# Side-chain edits to a minibinder against a Bacillales cupin domain

The target is a cupin type-2 domain-containing protein from Bacillales, and the sequence shown may be a single domain of it. The binding site consists mostly of loops, which offer both hydrophobic side chains and exposed backbone, along with a few residues from strands.

Target sequence: MSIEAHTKVRTAEEMAWSLMPSHVSLYHREILSAQEADGLGIRMNSILWEKIGVGGAVLPHNHNVAEIIHITVGKVRLLCNGEWKSYQAGDTFHVPAGVVHSVANDDVQPTEQISIFVPVEKQVPTNRFFETTLVTMERG

Starting binder sequence: GDEKIEAAFDEFEEWIDTLPKASNRRLLKNIMESMKVEIGEMMADGQDLDDLLEQVKAYIEFLQEKKDVIFDYLDDLFESAGLNQ

Modelled complex:
Amino acid sequence: MSIEAHTKVRTAEEMAWSLMPSHVSLYHREILSAQEADGLGIRMNSILWEKIGVGGAVLPHNHNVAEIIHITVGKVRLLCNGEWKSYQAGDTFHVPAGVVHSVANDDVQPTEQISIFVPVEKQVPTNRFFETTLVTMERG
Amino acid sequence: GDEKIEAAFDEFEEWIDTLPKASNRRLLKNIMESMKVEIGEMMADGQDLDDLLEQVKAYIEFLQEKKDVIFDYLDDLFESAGLNQ
Repeated sequence: MSIEAHTKVRTAEEMAWSLMPSHVSLYHREILSAQEADGLGIRMNSILWEKIGVGGAVLPHNHNVAEIIHITVGKVRLLCNGEWKSYQAGDTFHVPAGVVHSVANDDVQPTEQISIFVPVEKQVPTNRFFETTLVTMERG
Repeated sequence: GDEKIEAAFDEFEEWIDTLPKASNRRLLKNIMESMKVEIGEMMADGQDLDDLLEQVKAYIEFLQEKKDVIFDYLDDLFESAGLNQ
């Protein structure tokens, strides 16, 4: 086991935005990778700094890892437990593995969030790769 | 900006204009304009243009492939917000 022996700093300017081609106007920056987490001696898939453009959304989906979502900028609508509800910067959501969820920008500016992806059970977190499934919503 | 990225957006806009519903065309054009702003900022930050082009093309392909799911989902979301005025 190789644990980091000193504080490592990465500034916001050193983190590139990436466009996610699986949702609507979703961009992310990587705060922590699985390899970096391993270097800290912790089990983590990734921590992402995410931005959702005006009119955009993280579409309904589930994945085989747990997720903690903390809204840092703006107003959002969360699809949780089958219902849309309004939330804002400061609010936090705990999404168990396999649970369908969605976050939509409900603001006049881009919204931002920190998304923490955590392995469950005996999953191996040595990479960021995990299974994500886009889910079609039932409606009238 | 980069000529290849601009061409990708122009081609996407031409495709949008073929869609029958005005509300769907407006939704996708808003998404495209938001993407242009963000990609422009990523270019200004010095990100590799070939990588950006690849990301833009992948995202456009996703939007085209999943358009009906996206339209239905976002219509529901906006109706939910409008119904609660």

All structures and changes in binding described here come from computation, not experiment.

The binder is an 85-residue helical protein. Its helix 2 lies against target W17, L19, V24 and Y27. Its helix 3 runs past the target loop around P21, then reaches target L59, P60, W84 and R139. Each variant is compared with the parent sequence, meaning the best design so far, and its edits are kept only if it ranks better.

## I39E and L77V

The first variant combines I39E in helix 2 with L77V in helix 3, and is predicted to weaken binding. Binder I39 only grazes target L19, and glutamate there finds no lasting partner. Binder L77 rests against target R77, W84 and A104, whereas the shorter valine no longer reaches A104.

Other contacts shift too, with binder M35 losing target L19. Either a charge near this leucine or reduced packing at A104 could be responsible. Neither edit is kept.

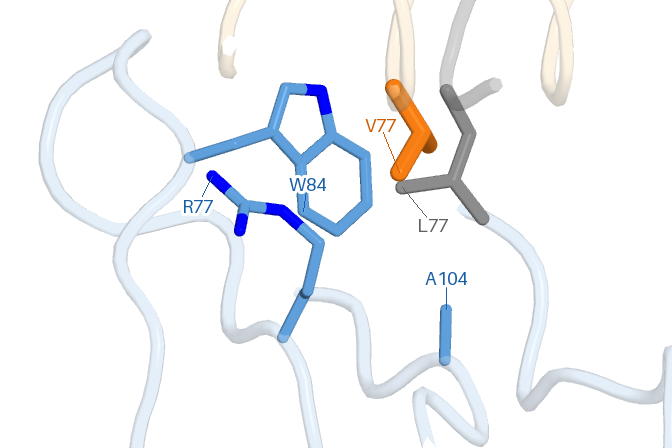
Binder L77V beside target R77, W84 and A104, with the old side chain gray, the new one orange and target residues blue. In every panel, a dashed line is a polar contact in that particular model; the text counts only contacts that most of the models share.

## L74Y

With L74Y in helix 3, predicted affinity is higher. The leucine hardly reaches target G55, while tyrosine packs against target V24 and G55 and hydrogen-bonds to the G55 backbone.

Glycine has no side chain to shield its backbone, so a ring tipped with a hydroxyl probably suits this spot by supplying packing and a polar contact together. L74Y joins the parent sequence.

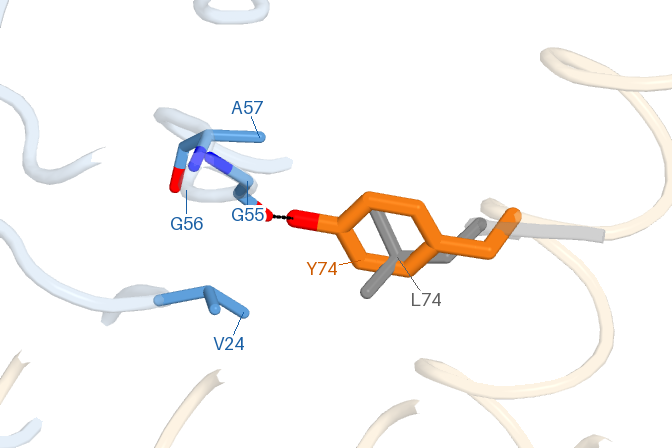
Binder L74Y with target V24, G55, G56 and A57.

## A7K and S80A

Making A7K and S80A together leaves predicted affinity about the same. Binder position 7, in helix 1, has no stable target contact with either side chain. At position 80 in helix 3, alanine touches target W84 as serine does, suggesting that the hydroxyl adds little. The parent sequence stands.

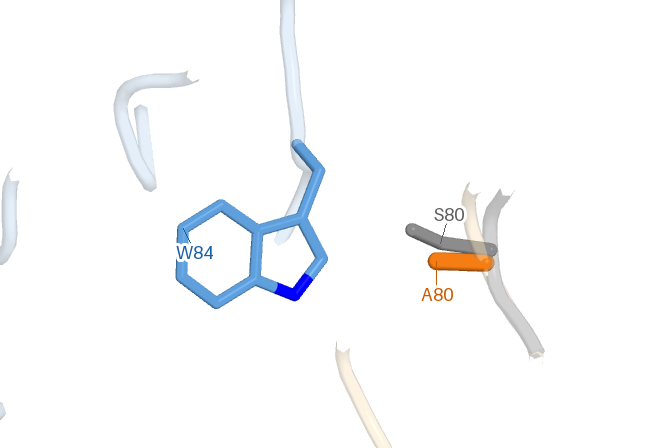
Binder S80A next to target W84.

## M42W and F62D

The variant carrying M42W and F62D ranks about level with the parent sequence. In helix 2, tryptophan keeps the methionine's contacts with target W17 and Y27 and adds S18 and L19. In helix 3, aspartate trades the phenylalanine's packing against target P21, S22, H23, L59 and L134 for a hydrogen bond to the S22 backbone.

A gain may be cancelling a loss, or both edits may matter little. Neither is carried forward.

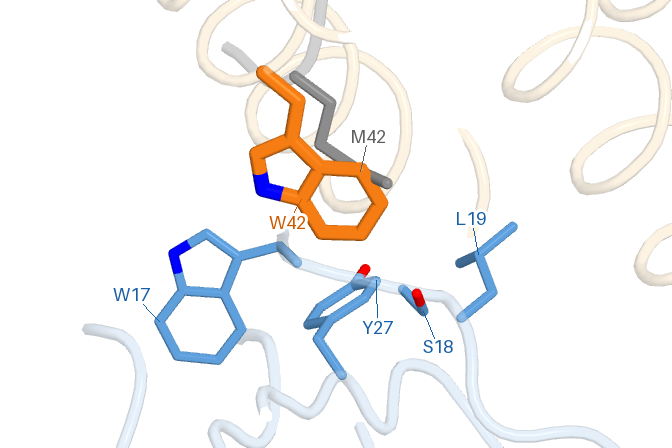
Binder M42W among target W17, S18, L19 and Y27.

## D2A and Y59N

Together, D2A and Y59N are predicted to strengthen binding greatly. Binder position 2, in helix 1, has no lasting target contact before or after. In helix 3, binder Y59 packs against target L19, P21 and V24 and hydrogen-bonds to S25. Asparagine keeps the L19 and P21 packing but bonds to the backbone of P21 and H23 instead. Nearby, binder M35, I39 and Q55 gain packing against target S25, L19 and S18, respectively.

A compact amide may match this loop's backbone and let neighbouring side chains settle closer. That makes Y59N the likelier cause, although it is not tested alone. Both edits enter the parent sequence.

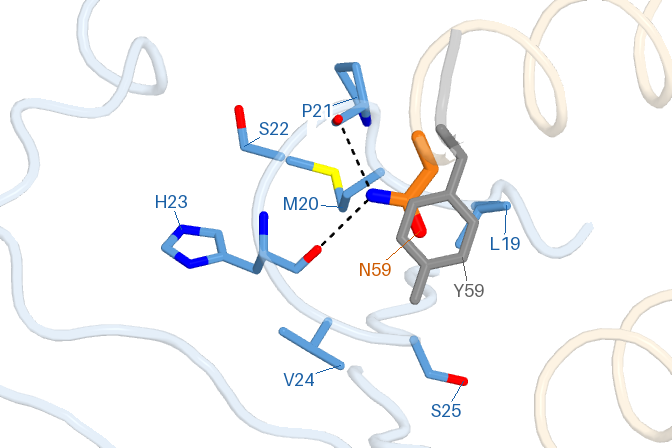
Binder Y59N along the target loop from L19 to S25.

## Y73F

Y73F, in helix 3, makes no appreciable difference to predicted affinity. Phenylalanine preserves the ring's contacts with target A57, L59, P60, W84 and M137, losing only the hydrogen bond to S102. The hydroxyl therefore seems dispensable, perhaps because its bond to the target merely replaces one to water. The parent sequence retains tyrosine.

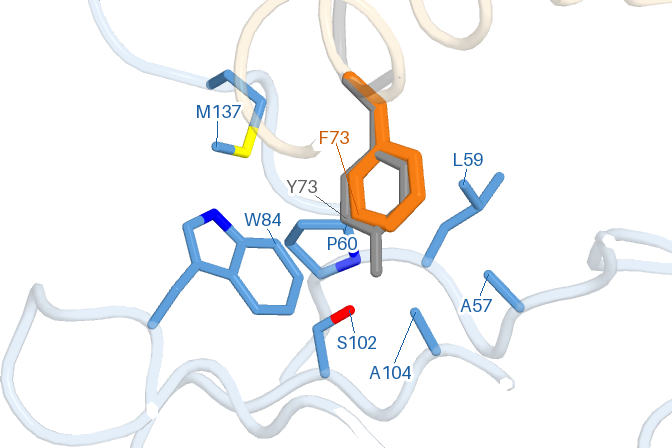
Binder Y73F with target A57, L59, P60, W84, S102 and M137.

## I70W and S80E

Pairing I70W with S80E, both in helix 3, gives a variant that ranks far worse. Their partners are unchanged: binder position 70 still meets target V24 and L59, and position 80 still meets target W84. Farther away, binder M35, I39 and Q55 lose their packing against target S25, L19 and S18, while binder I31 and E38 gain some elsewhere.

The bulky tryptophan may push the helices out of position, or glutamate may be poorly accommodated beside target W84. The contacts cannot settle which, and both edits are dropped.

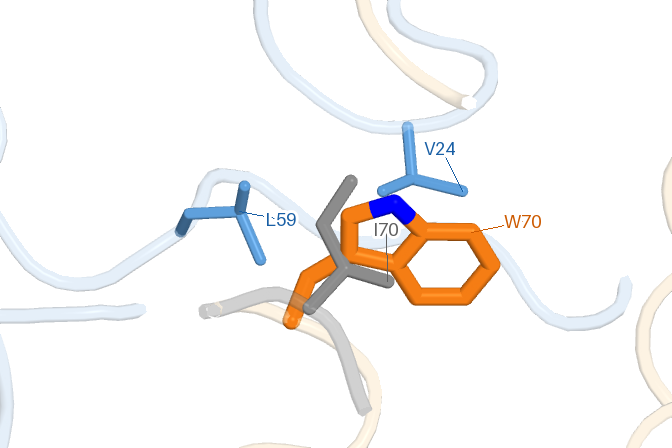
Binder I70W beside target V24 and L59.

## I39M

Predicted binding is essentially unchanged by I39M in helix 2. Methionine lies against target L19 just as isoleucine does, so either hydrophobic shape appears adequate. Binder D72 loses its backbone hydrogen bond to target R139 without evident cost. The edit is not kept.

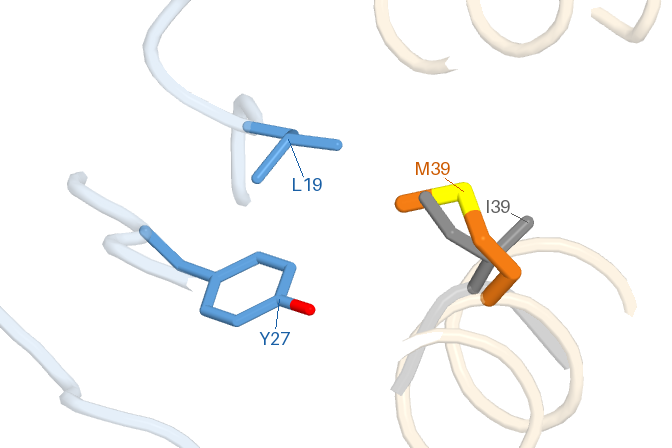
Binder I39M near target L19 and Y27.

## V69Y and F78N

With V69Y and F78N in helix 3, the design ranks much as before. Binder V69 has no persistent target contact, but tyrosine reaches target L59, P60, T136 and M137 and hydrogen-bonds to the V135 backbone. Binder position 78 stays out of the interface.

Meanwhile, binder N59 loses packing against target P21, and binder I70 against target L59. These losses, or a cost of F78N to the binder's own fold, might offset the added contacts. The parent sequence is unchanged.

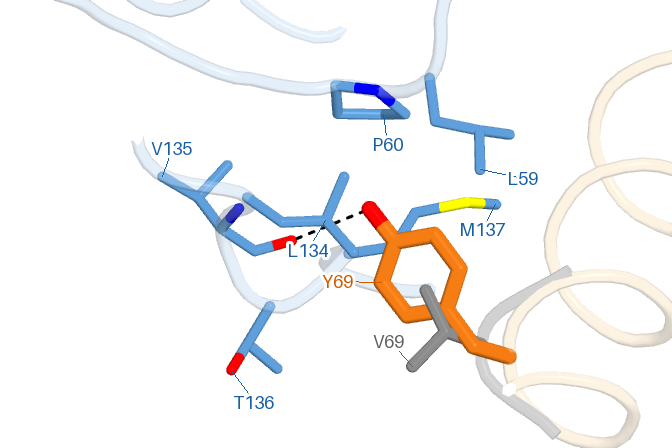
Binder V69Y with target L59, P60 and L134 through M137.

## Q55M

The helix 3 edit Q55M has little effect on predicted affinity. Glutamine touches target S18 and hydrogen-bonds to the L19 backbone, whereas methionine simply packs against both. Neighbouring contacts rearrange, and binder N59 loses its bond to target P21. Nonpolar contact seems roughly to compensate for the lost hydrogen bonding, and glutamine stays.

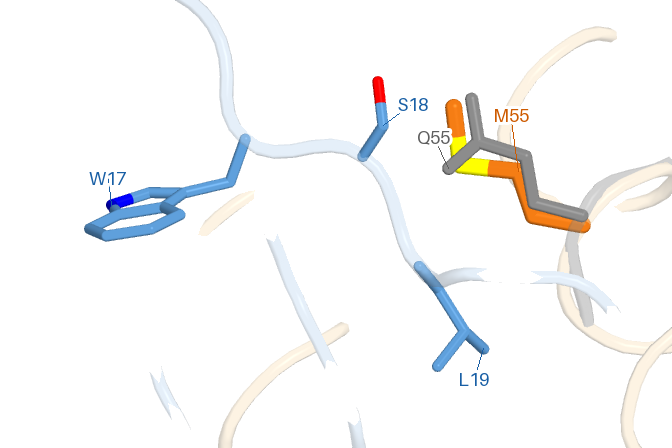
Binder Q55M alongside target W17, S18 and L19.

## N59Q and D76E

N59Q and D76E each lengthen a helix 3 side chain, and together they leave the ranking about where it was. Binder Q59 still packs against target L19 and bonds to the loop backbone, now at M20 and H23. Binder E76 keeps the aspartate's contact with target M137 but loses its hydrogen bond to W84.

Either amide thus appears to serve at binder position 59. The neighbouring packing that accompanied Y59N disappears here, so its loss alone is unlikely to explain the result for I70W and S80E. Neither edit is adopted.

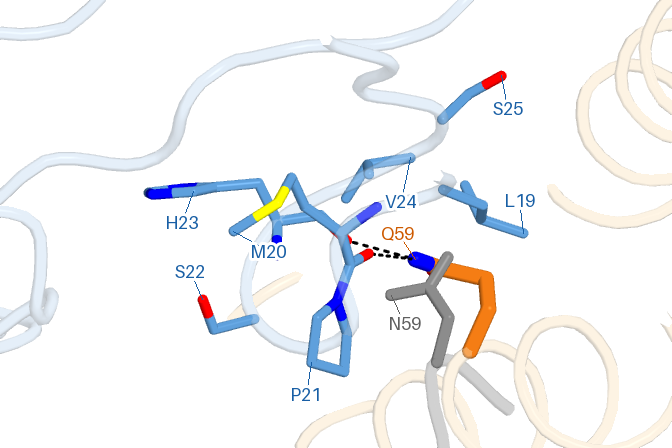
Binder N59Q along target residues L19 to S25.

## A81I

A81I, near the end of helix 3, is predicted to neither strengthen nor weaken binding noticeably. Alanine just brushes target R77, and isoleucine packs against it more fully, while binder D72 loses its backbone bond to target R139. Extra bulk here seems to offer little, so alanine remains.

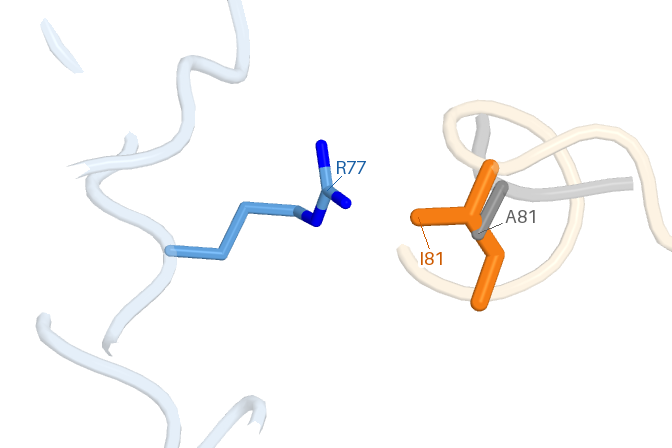
Binder A81I next to target R77.

## D72E and D75N

After the helix 3 edits D72E and D75N, predicted affinity is similar to that of the parent sequence. Binder D72 engages target R139 through packing, a salt bridge and a backbone hydrogen bond, while glutamate only skims T136, M137 and R139. Binder N75 loses the aspartate's faint contact with R139.

This arginine lies near the end of the target chain, where mobility and exposure to water may make a salt bridge worth little. The edits are set aside.

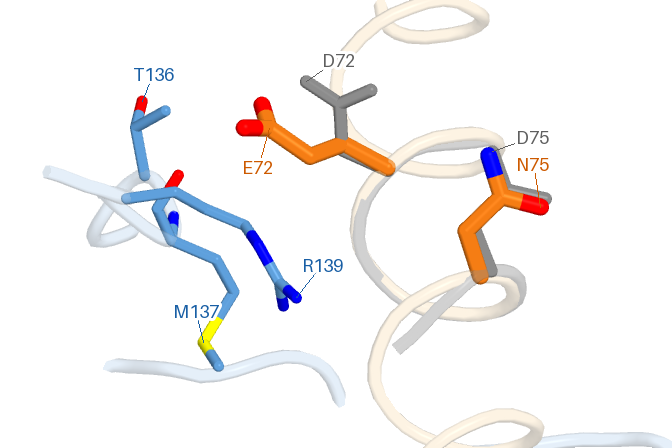
Binder D72E and D75N with target T136, M137 and R139.

## I31K and D76E

Combining I31K in helix 2 with D76E in helix 3 produces no clear change in rank. Lysine keeps the isoleucine's contact with target V24, and also packs against G55 and bonds to its backbone. Glutamate stays against target M137 but exchanges the hydrogen bond to W84 for packing and a salt bridge with R139.

Binder L63 and I70 lose contact with target V24 and L59, respectively, which may balance these additions. The parent sequence stays as it is.

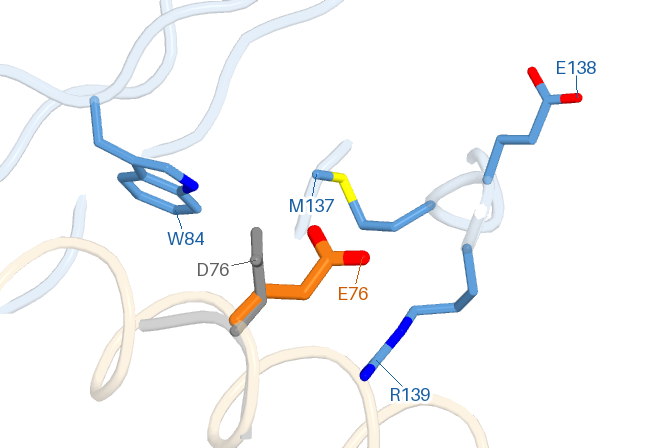
Binder D76E among target W84, M137, E138 and R139.

## A58F

For A58F in helix 3, predicted affinity holds roughly steady. Both alanine and phenylalanine rest against target P21. Aromatic rings often stack favorably on proline, but this one finds no additional partner and brings no apparent benefit. It is not retained.

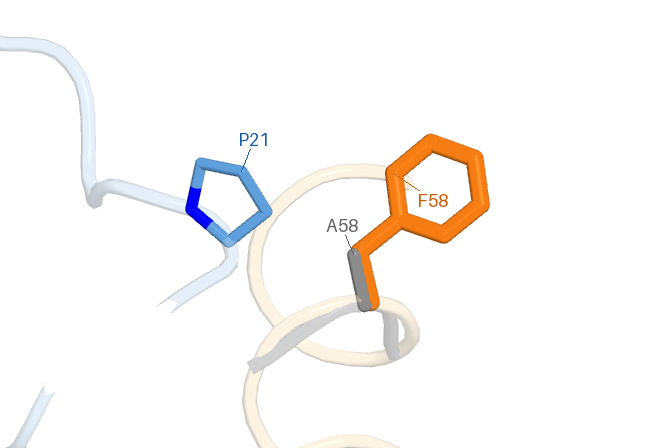
Binder A58F beside target P21.

## F62I and Y73Q

F62I and Y73Q, both in helix 3, are predicted to weaken binding greatly. Binder F62 spans target S22, H23, L59 and L134, while isoleucine reaches only P21 and S22. Binder Q73 keeps target W84 but loses A57, L59, P60, M137 and the hydrogen bond to S102.

Y73F is tolerated, as is F62D alongside M42W, so losing the ring at position 73 is the more plausible cause. Neither edit is isolated here, however, and removing both rings from target L59 may compound the damage. Both edits are discarded.

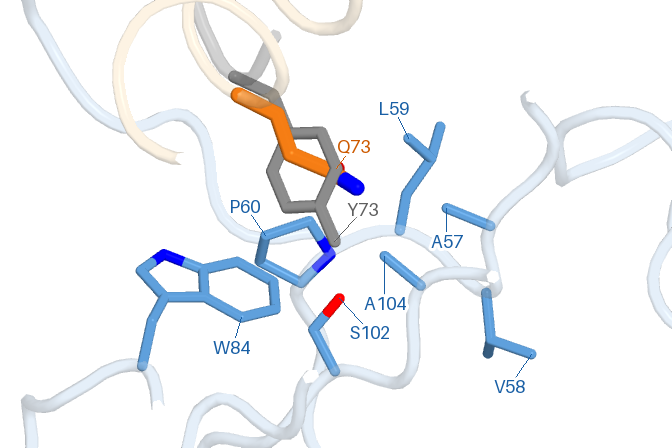
Binder Y73Q with target A57, L59, P60, W84 and S102.

## The design with D2A, Y59N and L74Y

The best design overall carries D2A, Y59N and L74Y. It ranks far better than the start, and its interface is predicted with confidence.

Final binder sequence: GAEKIEAAFDEFEEWIDTLPKASNRRLLKNIMESMKVEIGEMMADGQDLDDLLEQVKANIEFLQEKKDVIFDYYDDLFESAGLNQ

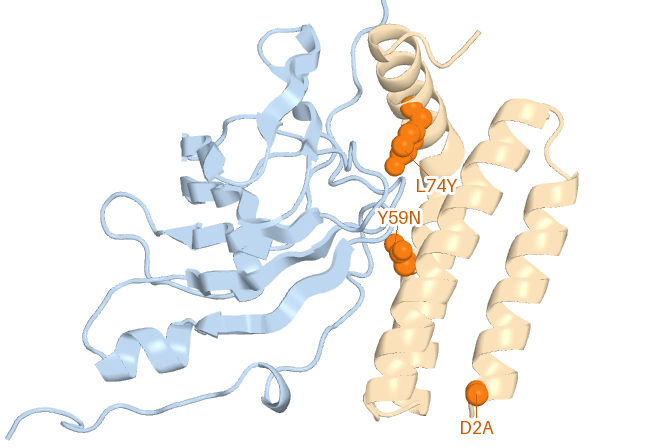
The whole final complex, with the target pale blue, the binder pale orange and the side chains from D2A, Y59N and L74Y as orange spheres.

## What this target wants from a binder

The predictions favor side chains that pack against the target's loops while hydrogen-bonding to their backbone. At binder position 74, that means tyrosine reaching target V24 and G55. At binder position 59, it appears to mean an amide, asparagine or glutamine, facing the target backbone from M20 to H23.

They also favor keeping the hydrophobic contacts around these bonds. Binder position 73 appears to need an aromatic ring, with or without a hydroxyl, against target L59, P60 and W84. Isoleucine or methionine suits binder position 39, and F62, I70 and L77 supply further packing. Binder E38 and Q47 make polar contacts with target K51 and W17, though their importance is untested.

The combinations to avoid, on these predictions, are a charge at binder position 39 with a shorter residue at 77, a bulky ring at 70 with a charge at 80, and the loss of both rings at 62 and 73. Larger side chains at binder positions 58, 69 and 81, or another salt bridge to target R139, bring no clear predicted gain in the variants tried.